User: How does this starting nanobody sit on its target, a bacterial GIY-YIG domain-containing protein?
Target: MKSKKTAANKSWVVYLLRCNDNSIYTGCTNDIEKRLIAHSKGTASKYTRAKRPVKLLKISRHMNRKEAMRLEIEIKKMPKEKKIVALG
Starting design: QVQLQESGGGLVQAGGSLRLSCAASGRAFGFYDVGWFRQAPGKEREFVAAIDSSGGSTKYVDSVKGRFTISRDNSKNTVYLEMNSLKPEDTAVYYCGAGPGVDTVIDSVSQVRYWGQGTQVTVSS

A model of the two together, with the target as the first chain:
Amino acid sequence: MKSKKTAANKSWVVYLLRCNDNSIYTGCTNDIEKRLIAHSKGTASKYTRAKRPVKLLKISRHMNRKEAMRLEIEIKKMPKEKKIVALG
Amino acid sequence: QVQLQESGGGLVQAGGSLRLSCAASGRAFGFYDVGWFRQAPGKEREFVAAIDSSGGSTKYVDSVKGRFTISRDNSKNTVYLEMNSLKPEDTAVYYCGAGPGVDTVIDSVSQVRYWGQGTQVTVSS
Repeated sequence: MKSKKTAANKSWVVYLLRCNDNSIYTGCTNDIEKRLIAHSKGTASKYTRAKRPVKLLKISRHMNRKEAMRLEIEIKKMPKEKKIVALG
Repeated sequence: QVQLQESGGGLVQAGGSLRLSCAASGRAFGFYDVGWFRQAPGKEREFVAAIDSSGGSTKYVDSVKGRFTISRDNSKNTVYLEMNSLKPEDTAVYYCGAGPGVDTVIDSVSQVRYWGQGTQVTVSS
């Protein structure tokens, strides 16, 4: 895959994990299974590594990269209780 | 990518038993709830039973309670549906589906992210 199916490329998702301290981690990725494995191994994020084990709460519909990054930013700003609903 | 493969379907007499298996590929399988759903000809796919990612919570549709048991073995990436006291109305294609649960174990088609291809169960009277 290279180039330019870019604006219509809807391979990206936003996802939520519940950490062991009950906090919610928000991320985005174009390969959710690889990313989940990385979180379980502690190689994905310093935040989730320190708070393993983590539980998958929700994965969004597919979208392009720009949409996913913007949604991730918006959800990170939200209160915890609104994040699951906002993912859609 | 999670891929799901059902097996264990077949023809059985009313009152008989079958055990369905849902074998999954992919190391992320343990993150997902898994459900069994069924679809009879001309009907919509309906929820049958589900088990959460840890195996600690289960849910069943009322018509199968006491007769069907769902279980999972994450070391084998497999979910099972033990079906006892089968009735002709249990005849359907049975699908396993995987997806994240939010507050409770999955119980609807819309929550399923990955589907298997289905296995036929036929219960003769």

Expert: Every structure and binding effect here is computed, not measured. Numbering is sequential along each chain, not by an antibody scheme.

The binder's CDR1 lies against a target helix and the neighbouring strand. Its Phe31 packs on the target's Leu36, Ser40 and Leu56, and its Tyr32 on Leu56 and Ile59. The binder's Tyr32, Tyr114 and Gln1 hydrogen-bond to the target's Glu33. From CDR3, Pro100 rests on the target's Leu56, Lys58 and Ile59, Val102 on Ile84, and Arg113 on Ile59. This design is our first template, the best so far, in which each binder mutation is made.

User: Is histidine in place of Tyr32, with tyrosine in place of Gly101, harmful or helpful?

Expert: Very harmful, the predictions suggest. Tyr32 links the target's Glu33 to its hydrophobic strand, while Gly101 in CDR3 only grazes the target's Leu56 and Leu57. The variant has no reliable pose, and the blame cannot be divided between the mutations.

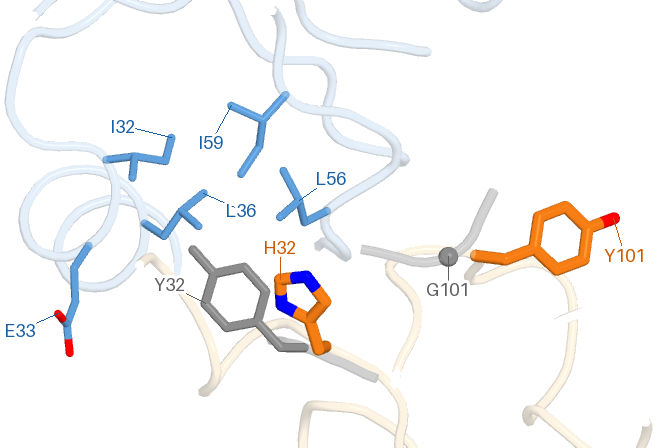
Histidine for Tyr32 and tyrosine for Gly101 near the target's Glu33, Leu56 and Ile59, with old side chains gray, new ones orange and target residues blue. These views use one predicted model apiece and draw its polar contacts as dashes; the text goes by what most predictions agree on, which may be fewer bonds.

User: Would tryptophan in place of Phe31 be preferred over the template?

Expert: Yes, it is predicted to bind better. The larger ring keeps the target's Leu36 and Leu56, reaches Leu17, His39, Val54 and Lys55, and hydrogen-bonds to Ser40 and the Leu36 backbone. It probably fills the space between helix and strand more fully, while offering an NH that phenylalanine lacks. The binder's Asp103 also gains a salt bridge to the target's Arg18. This becomes the template.

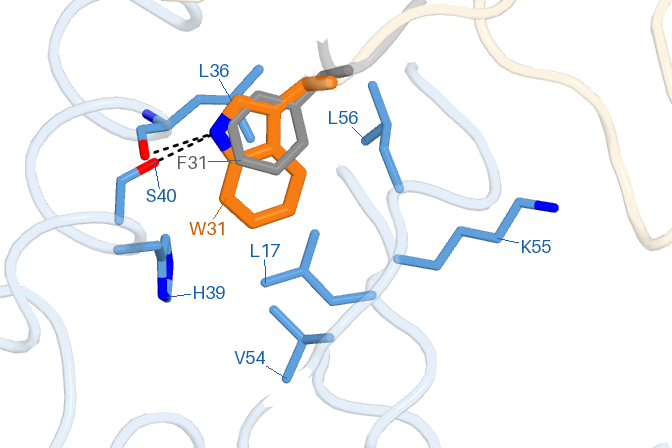
Tryptophan for Phe31 among the target's Leu17, Leu36, His39, Ser40 and Leu56.

User: Would you expect asparagine in place of Tyr32 to destabilise the complex?

Expert: Yes, it is predicted to be severely destabilised, and no trustworthy pose emerges. Asparagine can hydrogen-bond, but is probably too short and polar to reach the target's Glu33 while covering Leu36, Leu56 and Ile59 as tyrosine does.

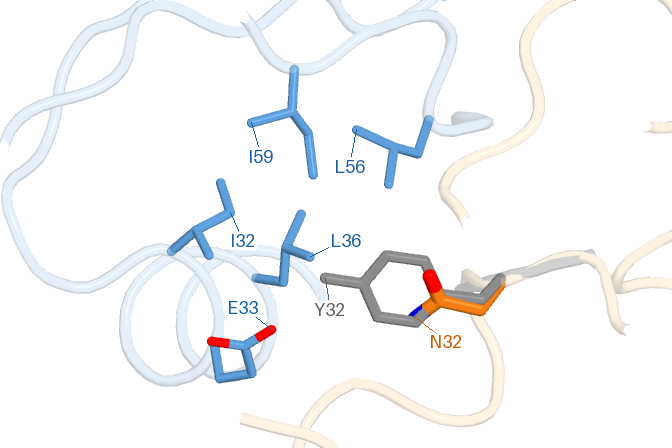
Asparagine for Tyr32, laid onto the earlier pose, near the target's Glu33, Leu36, Leu56 and Ile59.

User: Rank aspartate in place of Tyr114 against the template: which binds more strongly?

Expert: The template, as modelled. Tyr114 in CDR3 hydrogen-bonds to the target's Glu33, whereas aspartate makes no lasting contact, and the binder's Tyr32 loses its bond to Glu33 too. A short acid seems a poor partner for a glutamate.

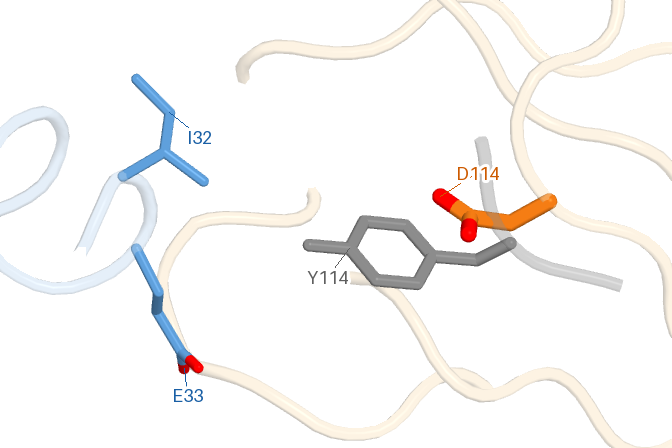
Aspartate for Tyr114 near the target's Ile32 and Glu33.

User: I'm planning leucine in place of Val102. What happens to binding?

Expert: Predicted binding increases, so this becomes the template. The contacts do not explain why: valine packs on the target's Ile84, while leucine has no consistent partner. The binder's Asp33 gains a salt bridge to the target's Lys55, but the one between its Asp103 and the target's Arg18 goes, along with some CDR1 packing.

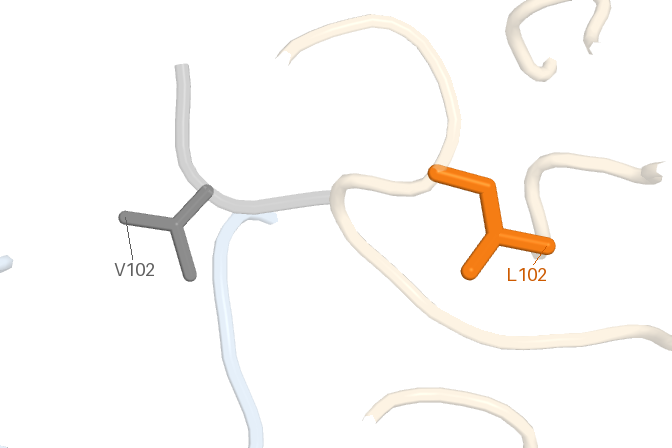
Leucine for Val102, with the old binder laid onto the new pose and no target residue near enough to draw.

User: Is glutamate in place of Asp52 harmful or helpful?

Expert: Neither, by the predictions. Both acids at this CDR2 position form a salt bridge with the target's Lys55, and glutamate's extra packing on that lysine brings no evident gain. The template keeps aspartate.

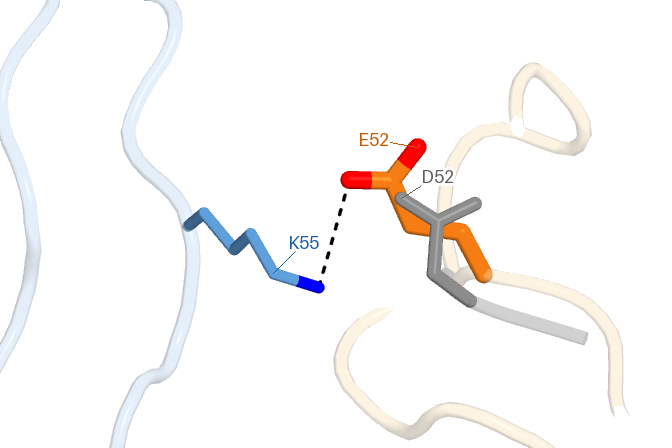
Glutamate for Asp52 beside the target's Lys55.

User: Would arginine in place of Gly101, with leucine in place of Gln111, be preferred?

Expert: No, the template is expected to bind better. Where glycine only brushes the target's Leu57, arginine packs on it and hydrogen-bonds to its backbone, but also brings positive charge near the target's Lys58. Gln111 in CDR3 skims that lysine, and leucine makes no stable contact. The binder's Pro100 also loses the target's Ile59. Repulsion may outweigh the new contacts, though neither mutation is tested alone.

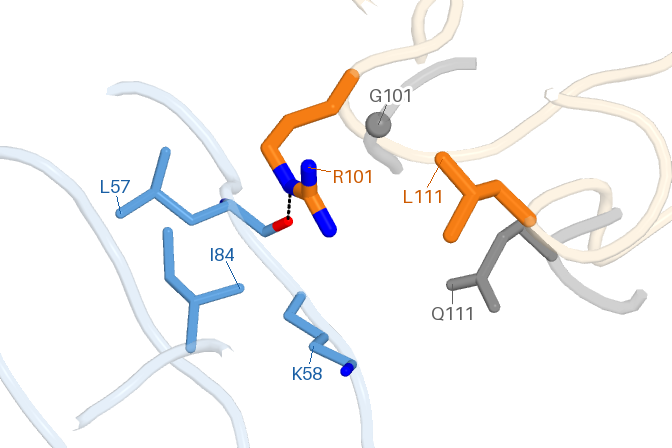
Arginine for Gly101 and leucine for Gln111 near the target's Leu57, Lys58 and Ile84.

User: Would isoleucine in place of Arg27, with asparagine in place of Ser53, destabilise the complex?

Expert: No, the modelled complex is stabilised, and both mutations enter the template. Arg27 in CDR1 packs on the target's Ile37 but sits near the like-charged Lys41; isoleucine merely grazes the target's Glu33. In CDR2, serine and asparagine alike hardly touch the target's Lys55. The binder's Ala28 gains a backbone hydrogen bond with Glu33 and packing on Leu36, while its Asp33 loses the salt bridge to Lys55. Relief of repulsion is plausible, but the credit belongs to the pair.

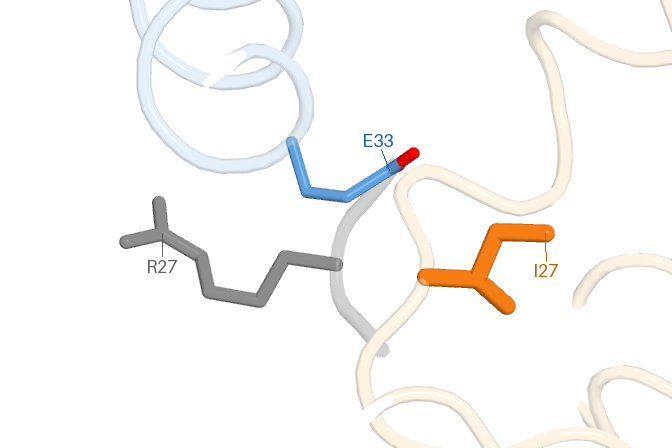
Isoleucine for Arg27 near the target's Glu33, with the old binder laid onto the new pose.

User: Rank histidine in place of Ile27, with leucine in place of Arg113, against the template.

Expert: The template is predicted to bind far more strongly. Histidine picks up packing on the target's Ile37, but leucine scarcely reaches Ile59, on which Arg113 rests. The binder's Tyr32 also loses Ile59, and its Ala28 loses the backbone bond with the target's Glu33. Uncovering Ile59 may be costly, although either mutation could be responsible.

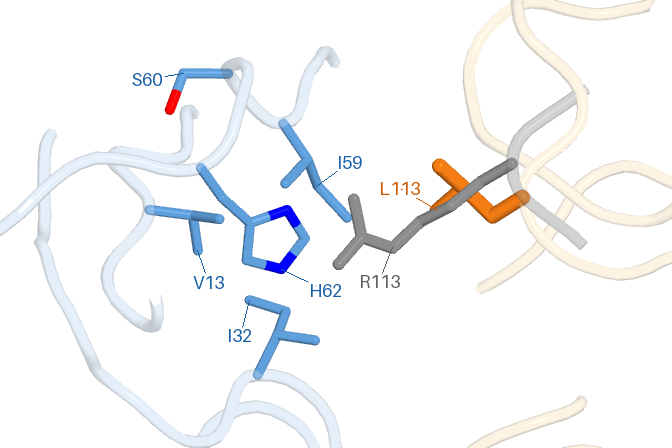
Leucine for Arg113 near the target's Val13, Ile59, Ser60 and His62.

User: What happens to binding with lysine in place of Tyr32?

Expert: Predicted binding falls sharply, with no dependable pose. Lysine could in principle pair with the target's Glu33, but a flexible, charged chain is probably a poor substitute for a ring lying on Leu36, Leu56 and Ile59.

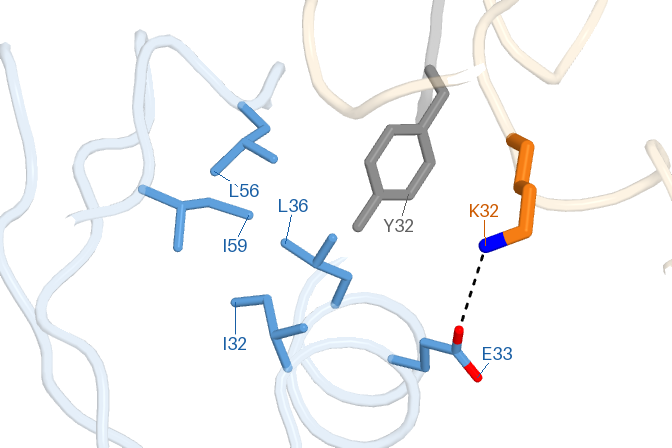
Lysine for Tyr32 near the target's Glu33, Leu36, Leu56 and Ile59.

User: Is alanine in place of Asp103 harmful or helpful?

Expert: Neither, as computed, so aspartate stays. In this template, Asp103 of CDR3 forms a salt bridge with the target's Arg18 and packs on Leu57. Alanine gives up both, while the binder's Asn53 gains a hydrogen bond to the target's Lys55. The salt bridge seems dispensable, perhaps because water competes for those charges.

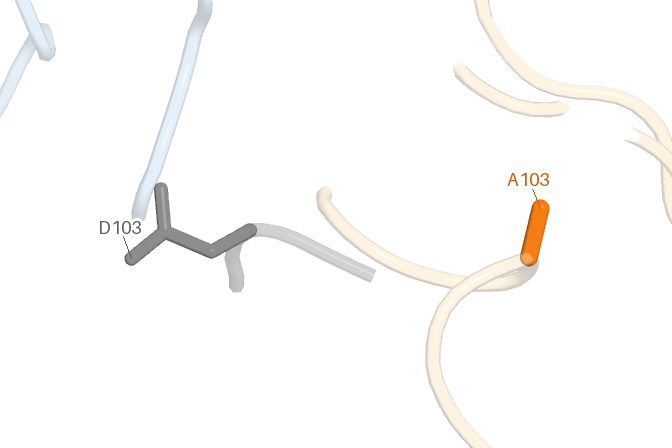
Alanine for Asp103, with the old binder laid onto the new pose and no target residue near enough to draw.

User: Would histidine in place of Ile27, with serine in place of Arg113, be preferred?

Expert: No, the template is expected to bind much better. Histidine packs on the target's Ile37 and makes a backbone hydrogen bond with Glu33, but serine, like leucine, has little contact with Ile59. The binder's Asp103 also loses the target's Arg18. Both designs that shorten residue 113 carry His27, so the cause remains unresolved.

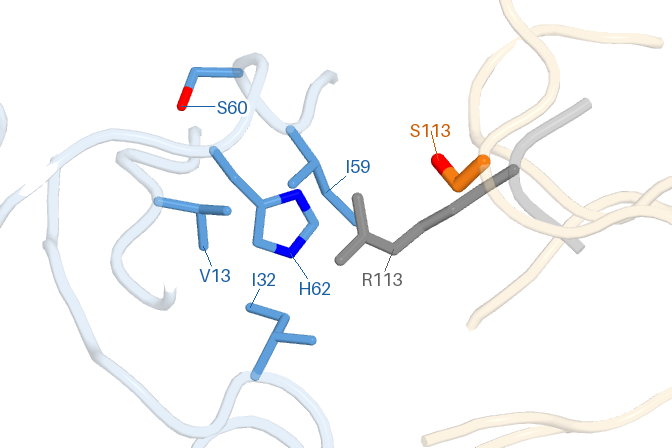
Serine for Arg113 near the target's Val13, Ile59, Ser60 and His62.

User: Would you expect tyrosine in place of Gly26 to destabilise the complex?

Expert: No, predicted stability is about the same, and the template keeps glycine. Either residue only skims the target's Glu33, so this part of CDR1 probably lies at the rim, with room for a ring but little for it to grip.

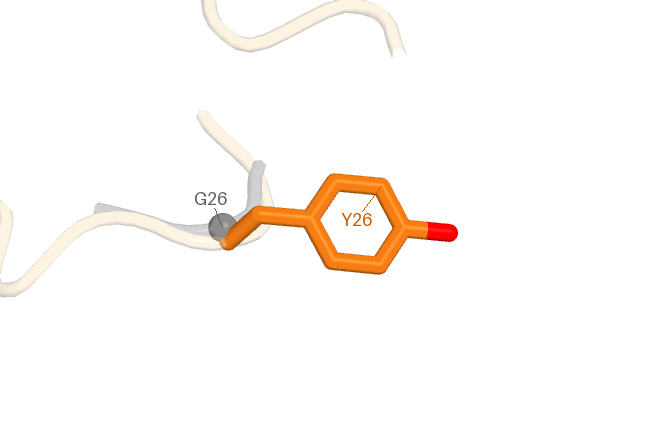
Tyrosine for Gly26, with no target residue near enough to draw.

User: Which binds more strongly, the template or aspartate in place of Tyr32?

Expert: The template, by a wide predicted margin; the variant cannot be placed with confidence. Aspartate removes the ring from the target's Leu36, Leu56 and Ile59 and would put negative charge near Glu33. Since neutral asparagine and positive lysine also fare badly, losing tyrosine's shape and hydroxyl probably matters more than charge.

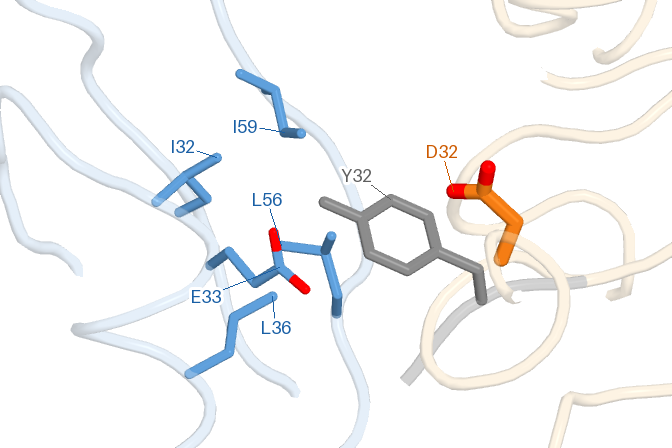
Aspartate for Tyr32 near the target's Glu33, Leu36, Leu56 and Ile59.

User: Suppose I put phenylalanine back in place of Trp31. What happens to binding?

Expert: Modelled binding decreases. Phenylalanine still packs on the target's Leu17, Leu36, Ser40, Val54 and Leu56, but loses His39, Lys55 and tryptophan's hydrogen bonds. Tryptophan's advantage therefore persists in the newer template.

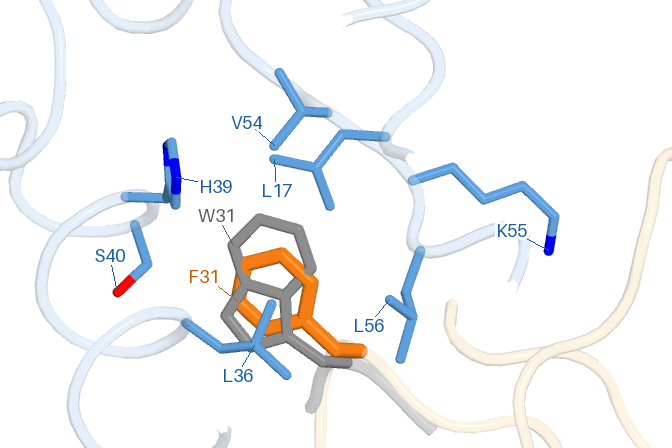
Phenylalanine for Trp31 among the target's Leu17, Leu36, His39, Ser40 and Leu56.

User: Is serine in place of Gly26, with tyrosine in place of Asp33, harmful or helpful?

Expert: Very harmful, according to the predictions, which yield no convincing pose. The binder's Gly26 and Asp33 only brush the target's Glu33 and Lys55 respectively, so lost contacts explain little. Position 26 tolerates tyrosine, which casts suspicion on the new bulk at 33, next to the binder's Tyr32, but that mutation is not isolated.

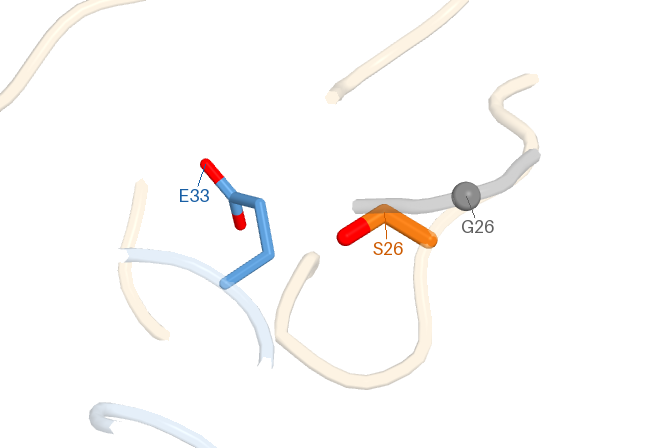
Serine for Gly26, laid onto the earlier pose, near the target's Glu33.

User: Would phenylalanine in place of Trp31, with tyrosine in place of Arg113, be preferred?

Expert: No, the template is predicted to bind better. Phenylalanine again packs without tryptophan's hydrogen bonds. Tyr113 keeps arginine's packing on the target's Ile59 and bonds to its backbone, but the binder's Tyr32 loses Ile59, and its Pro100 loses the target's Leu56 and Lys58. Phe31 alone is already unfavourable, so Tyr113 is not shown to be harmful; it simply does not rescue the design.

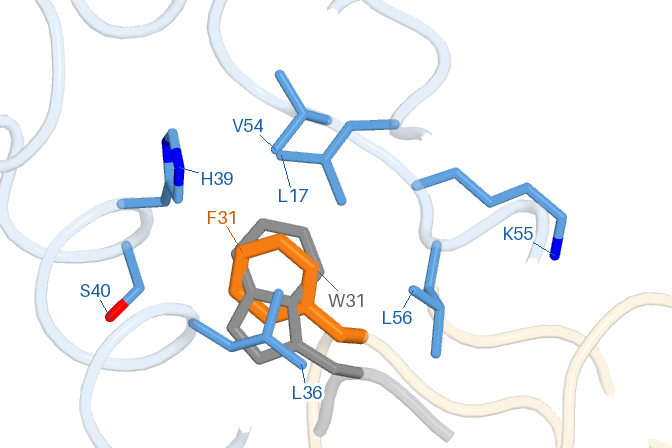
Phenylalanine for Trp31 in this paired design, among the target's Leu17, Leu36, His39, Ser40 and Leu56.

User: Would leucine in place of Trp31 destabilise the complex?

Expert: Yes, the modelled complex is destabilised. Leucine packs on the target's Leu36, Ser40 and Val54 and makes a backbone-to-backbone hydrogen bond with Leu56, but misses Leu17, His39 and Lys55 and lacks tryptophan's bonds to the helix. Hydrophobicity alone seems insufficient here.

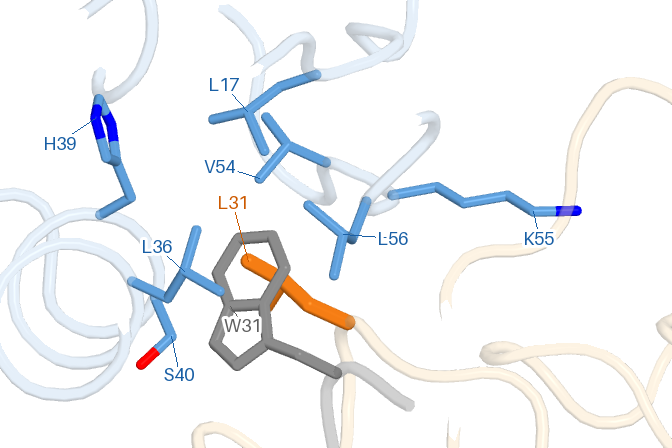
Leucine for Trp31 among the target's Leu36, Ser40, Val54 and Leu56.

User: Which design is best overall?

Expert: The template carrying Ile27, Trp31, Asn53 and Leu102. It is predicted to bind far better than the starting design, with a confidently modelled interface in which its Leu102 now packs on the target's Lys58.
Final design: QVQLQESGGGLVQAGGSLRLSCAASGIAFGWYDVGWFRQAPGKEREFVAAIDNSGGSTKYVDSVKGRFTISRDNSKNTVYLEMNSLKPEDTAVYYCGAGPGLDTVIDSVSQVRYWGQGTQVTVSS

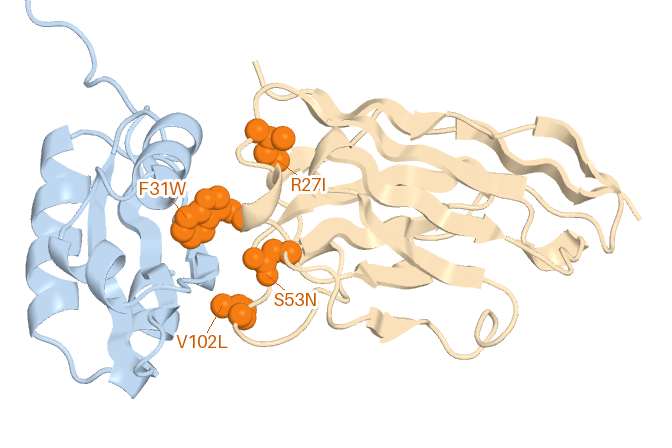
The whole final complex, with the target pale blue, the binder pale orange and side chains that differ from the start as orange spheres.

User: So what does this target want from a binder?

Expert: The predictions favor adjacent aromatics in CDR1. Binder position 31 wants tryptophan, large enough to span the target's helix and strand and able to hydrogen-bond near Leu36 and Ser40. Position 32 wants tyrosine, covering the target's Leu36, Leu56 and Ile59 while bonding to Glu33. That glutamate also engages the binder's Ala28 backbone and Tyr114, where tyrosine is favored over aspartate.

In CDR3, Pro100 lies along the target's strand, and keeping Arg113 on the target's Ile59 looks prudent, though neither is tested alone. Leucine is favored at binder position 102, for unclear reasons, and Ile27 with Asn53 as a pair. The binder's Gly26, Asp52 and Asp103 each tolerate the replacement tried singly.

The predictions argue against smaller side chains at binder position 31, short polar or charged ones at 32, and an acid at 114. More tentatively, they discourage bulk at binder position 33, His27 combined with a shorter residue at 113, and positive charge near the target's Lys41 or Lys58.